Student: What is the target, and where does the binder sit?

Tutor: It is a single-stranded DNA-binding protein from Candidatus Pseudoruminococcus, possibly just one domain. An antibody Fv sits on a patch of strands and loops, where aromatic side chains lie beside charged ones. All structures and binding outcomes here are computed, not measured.

Student: Here is the target sequence: MLNKVMLQGRLTDYPELKHTKSNKAVVDFFLAVEENRAVNGERNSNFFRCEAWGSTAEFICKYFEKGQQIIVDGRLSSNTYTDKDNVKRTNIFIVVEGVNFCGAKSSEAQQKEFENSFDTDMDVIS

And here is the starting Fv, numbered sequentially along each chain: VH: EVQLVESGGGLVKPGGSLRLSCAASGYTISNTGMHWVRQAPGKGLEWIGYINNIVGRLHYNEKFKTRFTISVDKAKNSAYLQMNSLRAEDTAVYYCTRDLFFSPSLDYWGQGTLVTVSS VL: DIQMTQSPSSLSASVGDRVTITCRASEDILNSLAWYQQKPGKVPKLLIYDASTLHTGVPSRFSGTGSGTDYTLTISSLQPEDVATYFCQQSYNIPRTFGQGTKLEIK

In silico complex, binder last:
């Protein structure tokens, strides 16, 4: 089934690379995506939770910082848990599959290294 | 109207402690960041650290990490800077500043509160 | 830590002059640079972010350029109310760091 999301936004925080018990790289972050319209004279943002794994996580943490624009593509995922009040809750988040630099602020050297890194690491299945 | 009002500054002896408050009004701090920055008299600006209120994540300048603690009370729409083991070089005006995540920038600054550390 | 070095430390100029202030980072900061204005006795005010984007309500005589390690704030026609100290700031890495400031006076 088709499940694809594409967003351009800004990282709300400095990405922090973590590792699972099996030593898989992971990063969680929120993207701020600005609304096209101002409300009450202020622009508002929507905040989307993102999760990346493996070489994608390592790349995001290496080349992107808080406030920097990023283009992500991936898929929506969800999980369900029971909270302390015995109520089922559903978290919805984006699993990042692809990352791109955006705008005139990205360096050509960084984009070339990103492209070369993906070619080198494409044998790693996540 | 957006306002940030710092308070809790004053005169303190070396080795003492102070807790600074930053009361926000005109907006809700929950989906923002809050930074603390200081300016010694006649000197430049020095970043202390920040809290990301979306996830409650803290970041510190390593220079201050062992002595200073940033916290927030969302119910009071306020942020705090706990300063311990104060030294003479900590004498400065302390600002809280707002981060709306739309830019790597600090768009609104409080008026500051003066901390003087002196025998 | 990324060091930010401003030049000059101070300058005097006449009303109507074009004024240029530079800021050099010790490493590439990928345009994660802001400029602040601090008028005497006042708090800092954001002028420019992302190296070149003018903050809302800032007069169009202010502009920012640069990339990599070298950035410039320009005032195209100096006005009396522009007397201030100007600071650059990088936000690429923790700790966020400021330049030492440039004091601008009217001659």
């Amino acid at each position: 089934m088709l499940n694809k999301v594409m967003l351009q936004g800004r990282l709300t925080d400095y990405p922090e690379l973590k590792h699972t018990k099996s030593n898989k790289a992971v990063v969680d972050f929120f993207l701020a995506v600005e609304e096209n319209r101002a409300v009450n004279g202020e622009r508002n943002s929507n905040f989307f939770r993102c999760e990346a794994w493996g070489s994608t996580a390592e790349f995001i943490c290496k080349y992107f910082e808080k406030g920097q624009q990023i283009i992500v593509d991936g898929r929506l995922s969800s999980n369900t848990y029971t909270d302390k009040d015995n109520v089922k809750r559903t978290n919805i988040f984006i699993v990042v599959e692809g990352v791109n630099f955006c705008g005139a602020k990205s360096s050509e050297a960084q984009q070339k290294e990103f492209e070369n890194s993906f070619d080198t690491d494409m044998d790693v299945i996540s | 109207e957006v306002q940030l009002v710092e308070s809790g500054g004053g005169l303190v002896k070396p080795g003492g402690s102070l807790r600074l408050s930053c009361a926000a009004s005109g907006y809700t701090i929950s989906n923002t960041g809050m930074h603390w920055v200081r300016q010694a008299p006649g000197k430049g600006l020095e970043w202390i650290g920040y809290i990301n209120n979306i996830v409650g994540r803290l970041h510190y300048n390593e220079k201050f990490k062992t002595r200073f603690t940033i916290s927030v009370d969302k119910a009071k729409n306020s942020a705090y800077l706990q300063m311990n083991s104060l030294r003479a070089e900590d004498t400065a005006v302390y600002y809280c500043t707002r981060d709306l995540f739309f830019s790597p920038s600090l768009d609104y600054w409080g008026q500051g509160t003066l901390v003087t550390v002196s025998s | 830590d990324i060091q930010m070095t401003q030049s000059p430390s101070s300058l005097s100029a006449s009303v109507g002059d074009r004024v240029t202030i530079t800021c050099r980072a010790s490493e590439d900061i990928l345009n994660s640079l802001a400029w602040y204005q601090q008028k005497p006795g006042k708090v800092p005010k954001l002028l420019i972010y992302d190296a070149s984007t003018l903050h809302t309500g800032v007069p169009s005589r202010f502009s920012g350029t640069g990339s990599g390690t070298d950035y410039t704030l320009t005032i195209s026609s100096l006005q009396p109310e522009d007397v201030a100290t100007y600071f650059c700031q990088q936000s690429y890495n923790i700790p966020r760091t400021f330049g030492q400031g440039t004091k601008l006076e009217i001659k």

Would VH I54→Y be a step backward for this binder?

Tutor: Yes, predicted binding worsens. In CDR-H2, VH I54 packs against the target's T12, F30 and F47. The variant has no reliable pose, but tyrosine may be too bulky or polar for this largely hydrophobic patch.

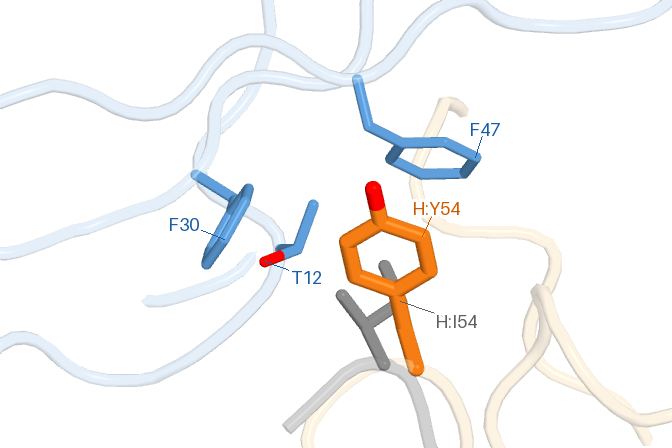
VH I54→Y beside target T12, F30 and F47, with the old side chain gray, the new one orange and target residues blue. Only one of the repeated predictions is pictured each time, with dashes for its possible hydrogen bonds; only those that persist from model to model count as bonds in the text.

Student: Where does VH R57→D + VL Y92→T fall: stronger, weaker or unchanged?

Tutor: Much weaker, by prediction. VH R57, in CDR-H2, forms salt bridges with target D13 and E16 and hydrogen-bonds to the backbone of Y14. VL Y92, in CDR-L3, rests against target E65. The new pose is uncertain. An aspartate facing acids probably repels them, though either edit could contribute.

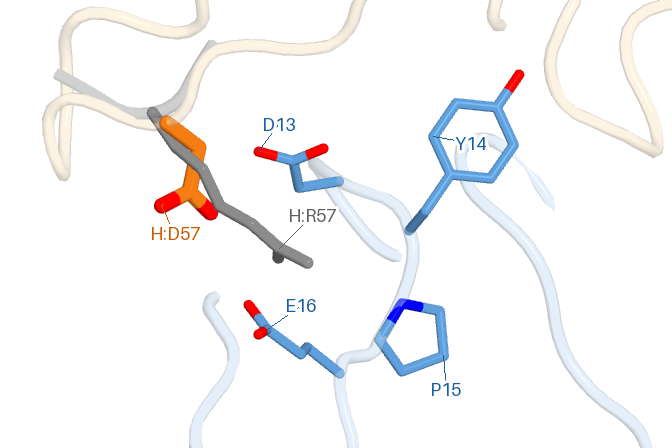
VH R57→D, laid onto the earlier pose, with target D13, Y14, P15 and E16.

Student: Is the VL Y92→F variant worth pursuing?

Tutor: No, it is expected to bind worse. The ring that lay against target E65 remains, and only the hydroxyl goes. Perhaps that group suits the polar surroundings, but no dependable pose confirms it.

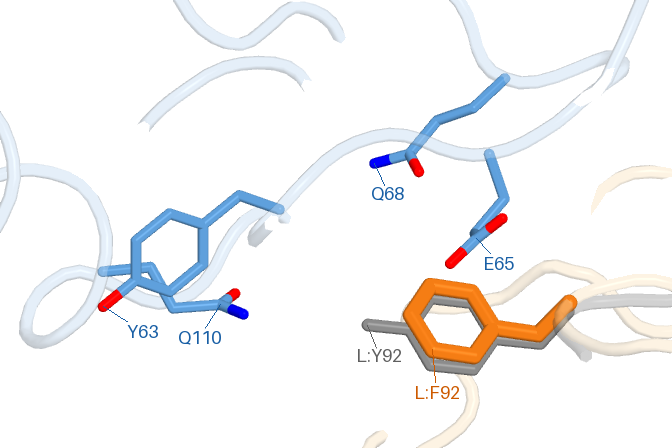
VL Y92→F with target Y63, E65, Q68 and Q110.

Student: Does VL T53→N + Y92→F undermine what the running best does well?

Tutor: Yes, modelled binding falls, and the pose is unresolved. VL T53, in CDR-L2, has no stable contact with the target, and asparagine there does not make up for the phenylalanine.

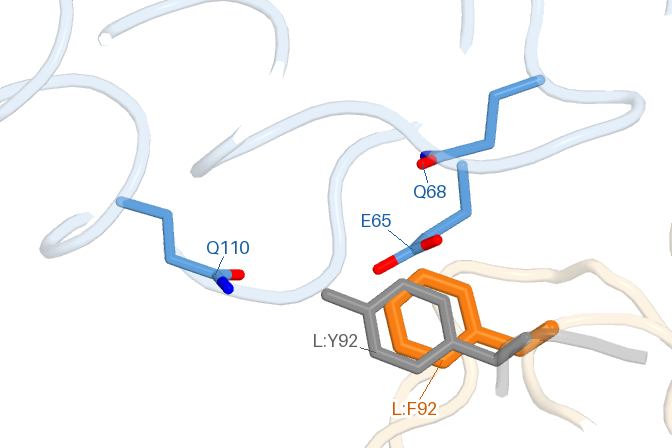
VL Y92→F in this paired variant, with target E65, Q68 and Q110.

Student: What's the verdict on VH I54→F + D99→Q?

Tutor: Unfavorable: far weaker predicted binding, with no trustworthy pose. VH D99, in CDR-H3, forms a salt bridge with target K66, which neutral glutamine cannot do. Phenylalanine may also crowd the patch that VH I54 fits, so the blame cannot be divided.

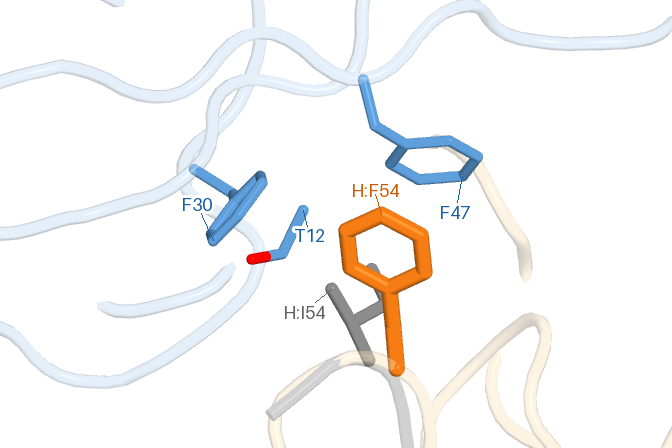
VH I54→F, laid onto the earlier pose, with target T12, F30 and F47.

Student: Would VH R98→K be a step backward?

Tutor: Yes, a large one in the prediction. VH R98, at the base of CDR-H3, only grazes target E42, and lysine keeps the charge, so contacts don't explain it. The variant's placement is uncertain; arginine may help support the loop.

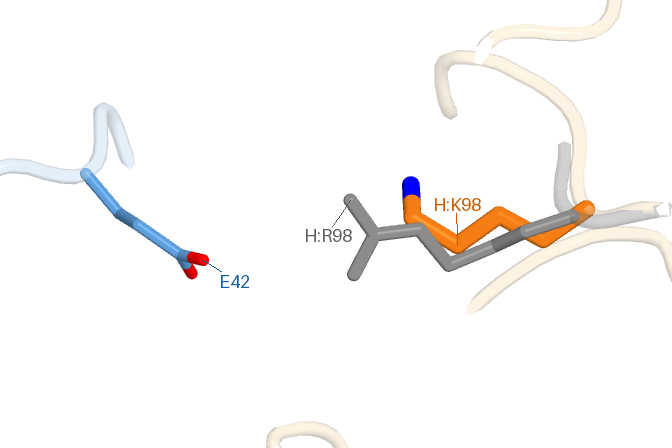
VH R98→K, laid onto the earlier pose, with target E42.

Student: How would you sort VH G33→A: stronger, weaker or no change?

Tutor: Stronger, as computed, and it becomes the running best. Neither residue at this CDR-H1 position steadily touches the target. Elsewhere, VH Y50 gains packing on target Y14 and VH P104 on target R10, while VH F101 loses target K66. Alanine is less flexible than glycine and may settle the neighboring loops.

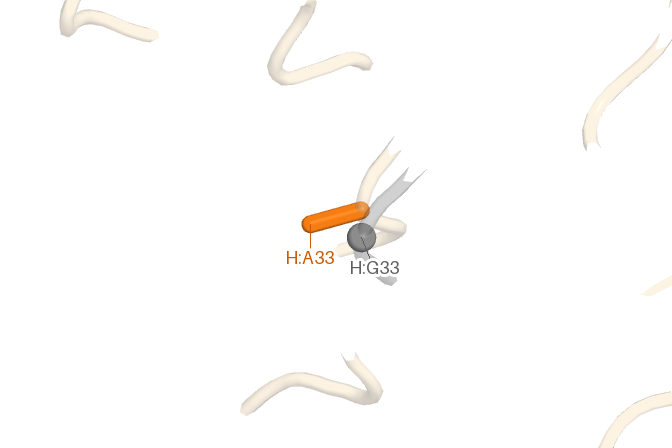
VH G33→A, with no target residue close enough to draw.

Student: Is VH N31→D + A33→R worth pursuing?

Tutor: No, it is predicted to bind far worse, and no clear pose emerges. VH N31, in CDR-H1, packs on target F47, where a negative charge may be unwelcome. Arginine may also be too big for alanine's place. Either could be responsible.

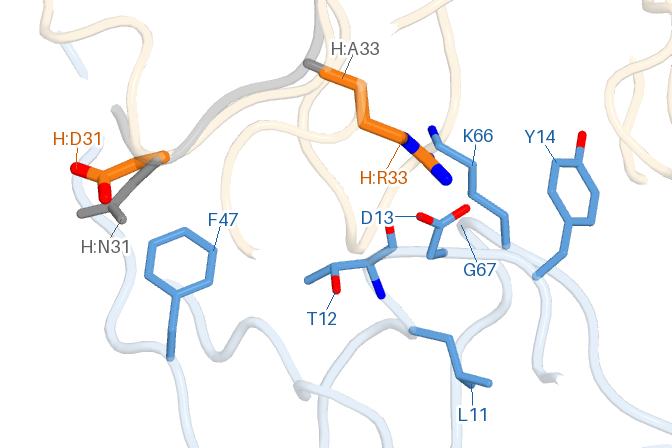
VH N31→D + A33→R, laid onto the earlier pose, with target L11, T12, D13, Y14, F47, K66 and G67.

Student: Does VL N31→W + S91→M undermine the running best?

Tutor: Yes, severely, according to the prediction. VL N31, in CDR-L1, makes no lasting target contact, while VL S91, in CDR-L3, hydrogen-bonds through its backbone to target Y14. Either larger side chain might disturb that arrangement, though the pose is too doubtful to tell.

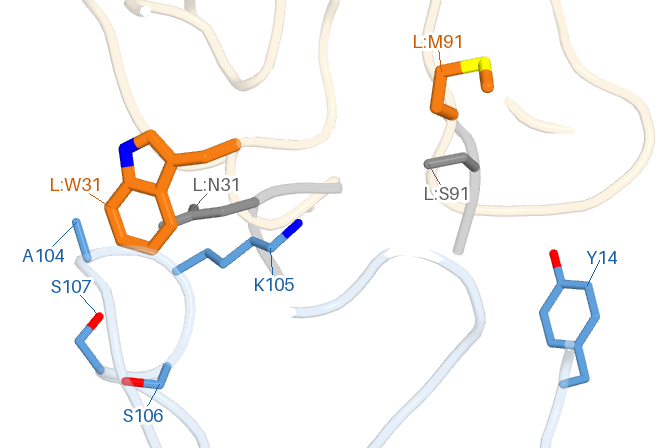
VL N31→W + S91→M with target Y14, A104, K105, S106 and S107.

Student: What's the verdict on VH D99→N?

Tutor: Unfavorable: much weaker computed binding, without a convincing pose. Asparagine keeps roughly aspartate's shape but drops its charge. That points to the salt bridge with target K66, and fits the earlier variant carrying glutamine here.

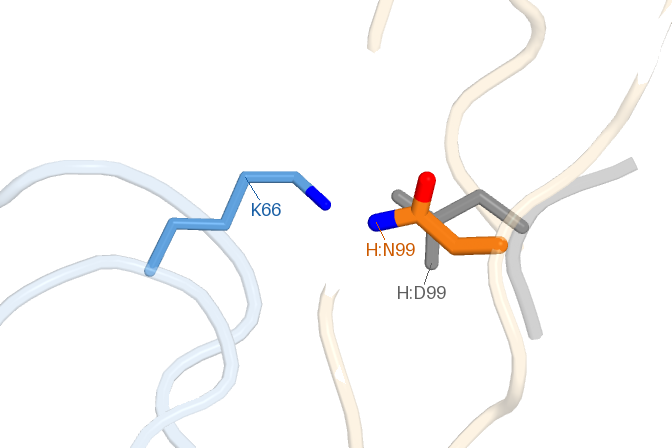
VH D99→N, laid onto the earlier pose, with target K66.

Student: Would VH I54→A + VL I94→E set the binder back?

Tutor: Yes, predicted binding drops sharply. Alanine probably underfills the patch at target T12, F30 and F47. VL I94, in CDR-L3, packs on target Y14, and glutamate replaces that hydrophobic partner with a charge. With paired edits and no settled pose, both remain suspects.

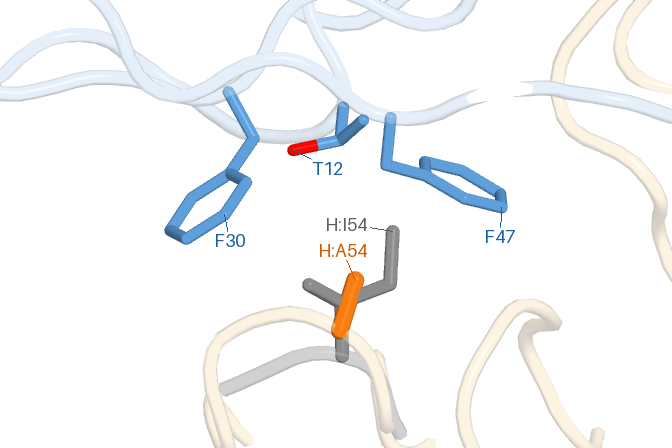
VH I54→A with target T12, F30 and F47.

Student: Which bin takes VH I54→L + VL L30→F: stronger, weaker or unchanged?

Tutor: Stronger in the prediction, so both edits join the running best. Leucine keeps isoleucine's size and its packing on target T12, F30 and F47. In CDR-L1, VL L30 brushes target Q110, whereas the phenylalanine brushes target Q68. Such small contact changes don't reveal which edit helps.

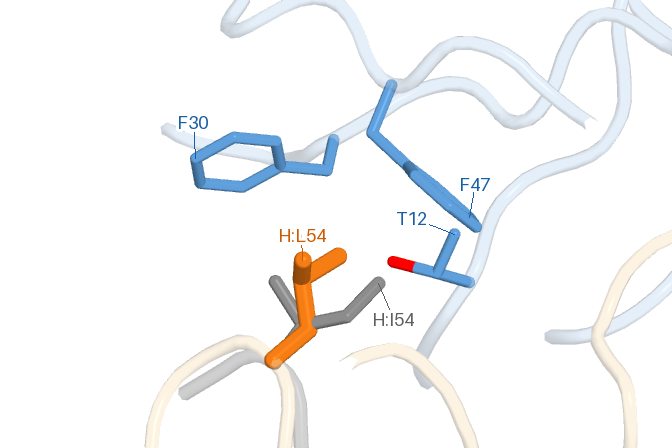
VH I54→L with target T12, F30 and F47.

Student: Is VH F101→L + S105→G worth pursuing?

Tutor: Yes, it is expected to bind better, and both CDR-H3 edits carry forward. Leucine keeps the packing on target T12 but gives up target F47, and neither residue at VH 105 holds a target contact. VH S103 gains a hydrogen bond to target R43, while VH F102 loses its backbone hydrogen bond to target R10 and VH P104 leaves target G67. A smaller side chain and a flexible glycine may let the loop resettle, but neither earns the credit alone.

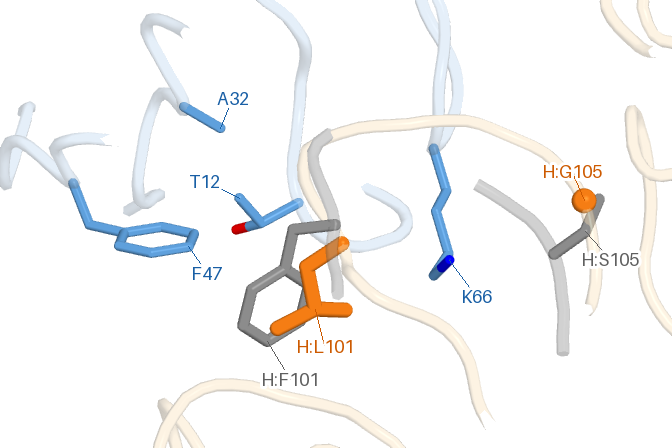
VH F101→L + S105→G with target T12, A32, F47 and K66.

Student: Does VH F102→V undermine the running best?

Tutor: Yes, modelled binding weakens. In CDR-H3, VH F102 spreads across target E34, R43, N44 and S45, whereas valine packs on A32, S45 and F47. VH P104 regains target G67, but VH S103 loses its hydrogen bond to target R43. The broad ring seems to hold the loop against that stretch of the target.

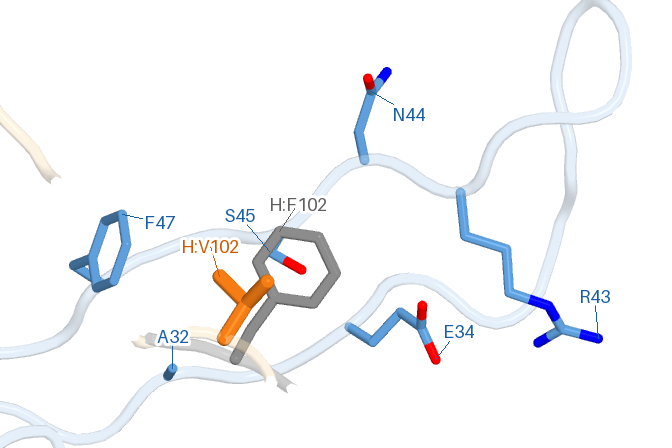
VH F102→V with target A32, E34, R43, N44, S45 and F47.

Student: Which design is best overall?

Tutor: The one carrying VH G33→A + I54→L + F101→L + S105→G and VL L30→F. It is predicted to bind far better than the start, with a confidently modelled interface.

Its sequence is: VH: EVQLVESGGGLVKPGGSLRLSCAASGYTISNTAMHWVRQAPGKGLEWIGYINNLVGRLHYNEKFKTRFTISVDKAKNSAYLQMNSLRAEDTAVYYCTRDLLFSPGLDYWGQGTLVTVSS VL: DIQMTQSPSSLSASVGDRVTITCRASEDIFNSLAWYQQKPGKVPKLLIYDASTLHTGVPSRFSGTGSGTDYTLTISSLQPEDVATYFCQQSYNIPRTFGQGTKLEIK

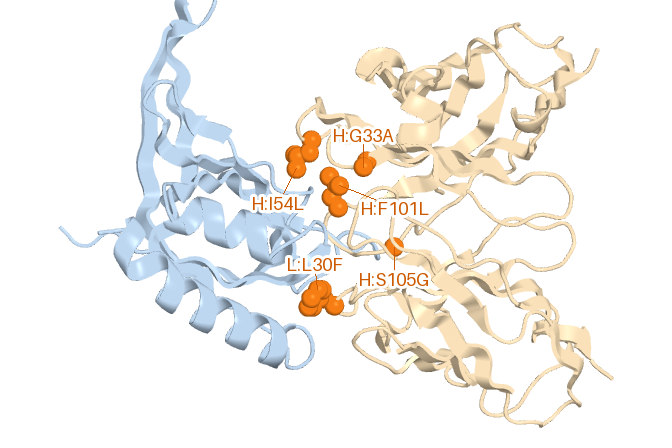
The final complex, with the target pale blue, the binder pale orange and side chains that differ from the start as orange spheres.

Student: So what does this target want from a binder?

Tutor: The predictions favor complementary charges: VH D99 against target K66, VH R57 against target D13 and E16, and, though untested, VL D50 against target R10. VH Y50, N52 and H59 supply hydrogen bonds to target D13.

They also favor a medium aliphatic side chain at VH 54 for target T12, F30 and F47, a hydrophobic VL I94 against target Y14, tyrosine at VL 92 by target E65, and a broad ring at VH 102 near target R43. Away from direct contact, alanine suits VH 33, and VH 98 prefers arginine to lysine.

Avoid neutralizing VH D99, putting tyrosine at VH 54, removing the hydroxyl of VL Y92 or shrinking VH F102 to valine. Reversing the charge at VH 57, alanine or phenylalanine at VH 54, and bulk at VH 33 or VL 91 also look risky, though that evidence comes only from paired edits.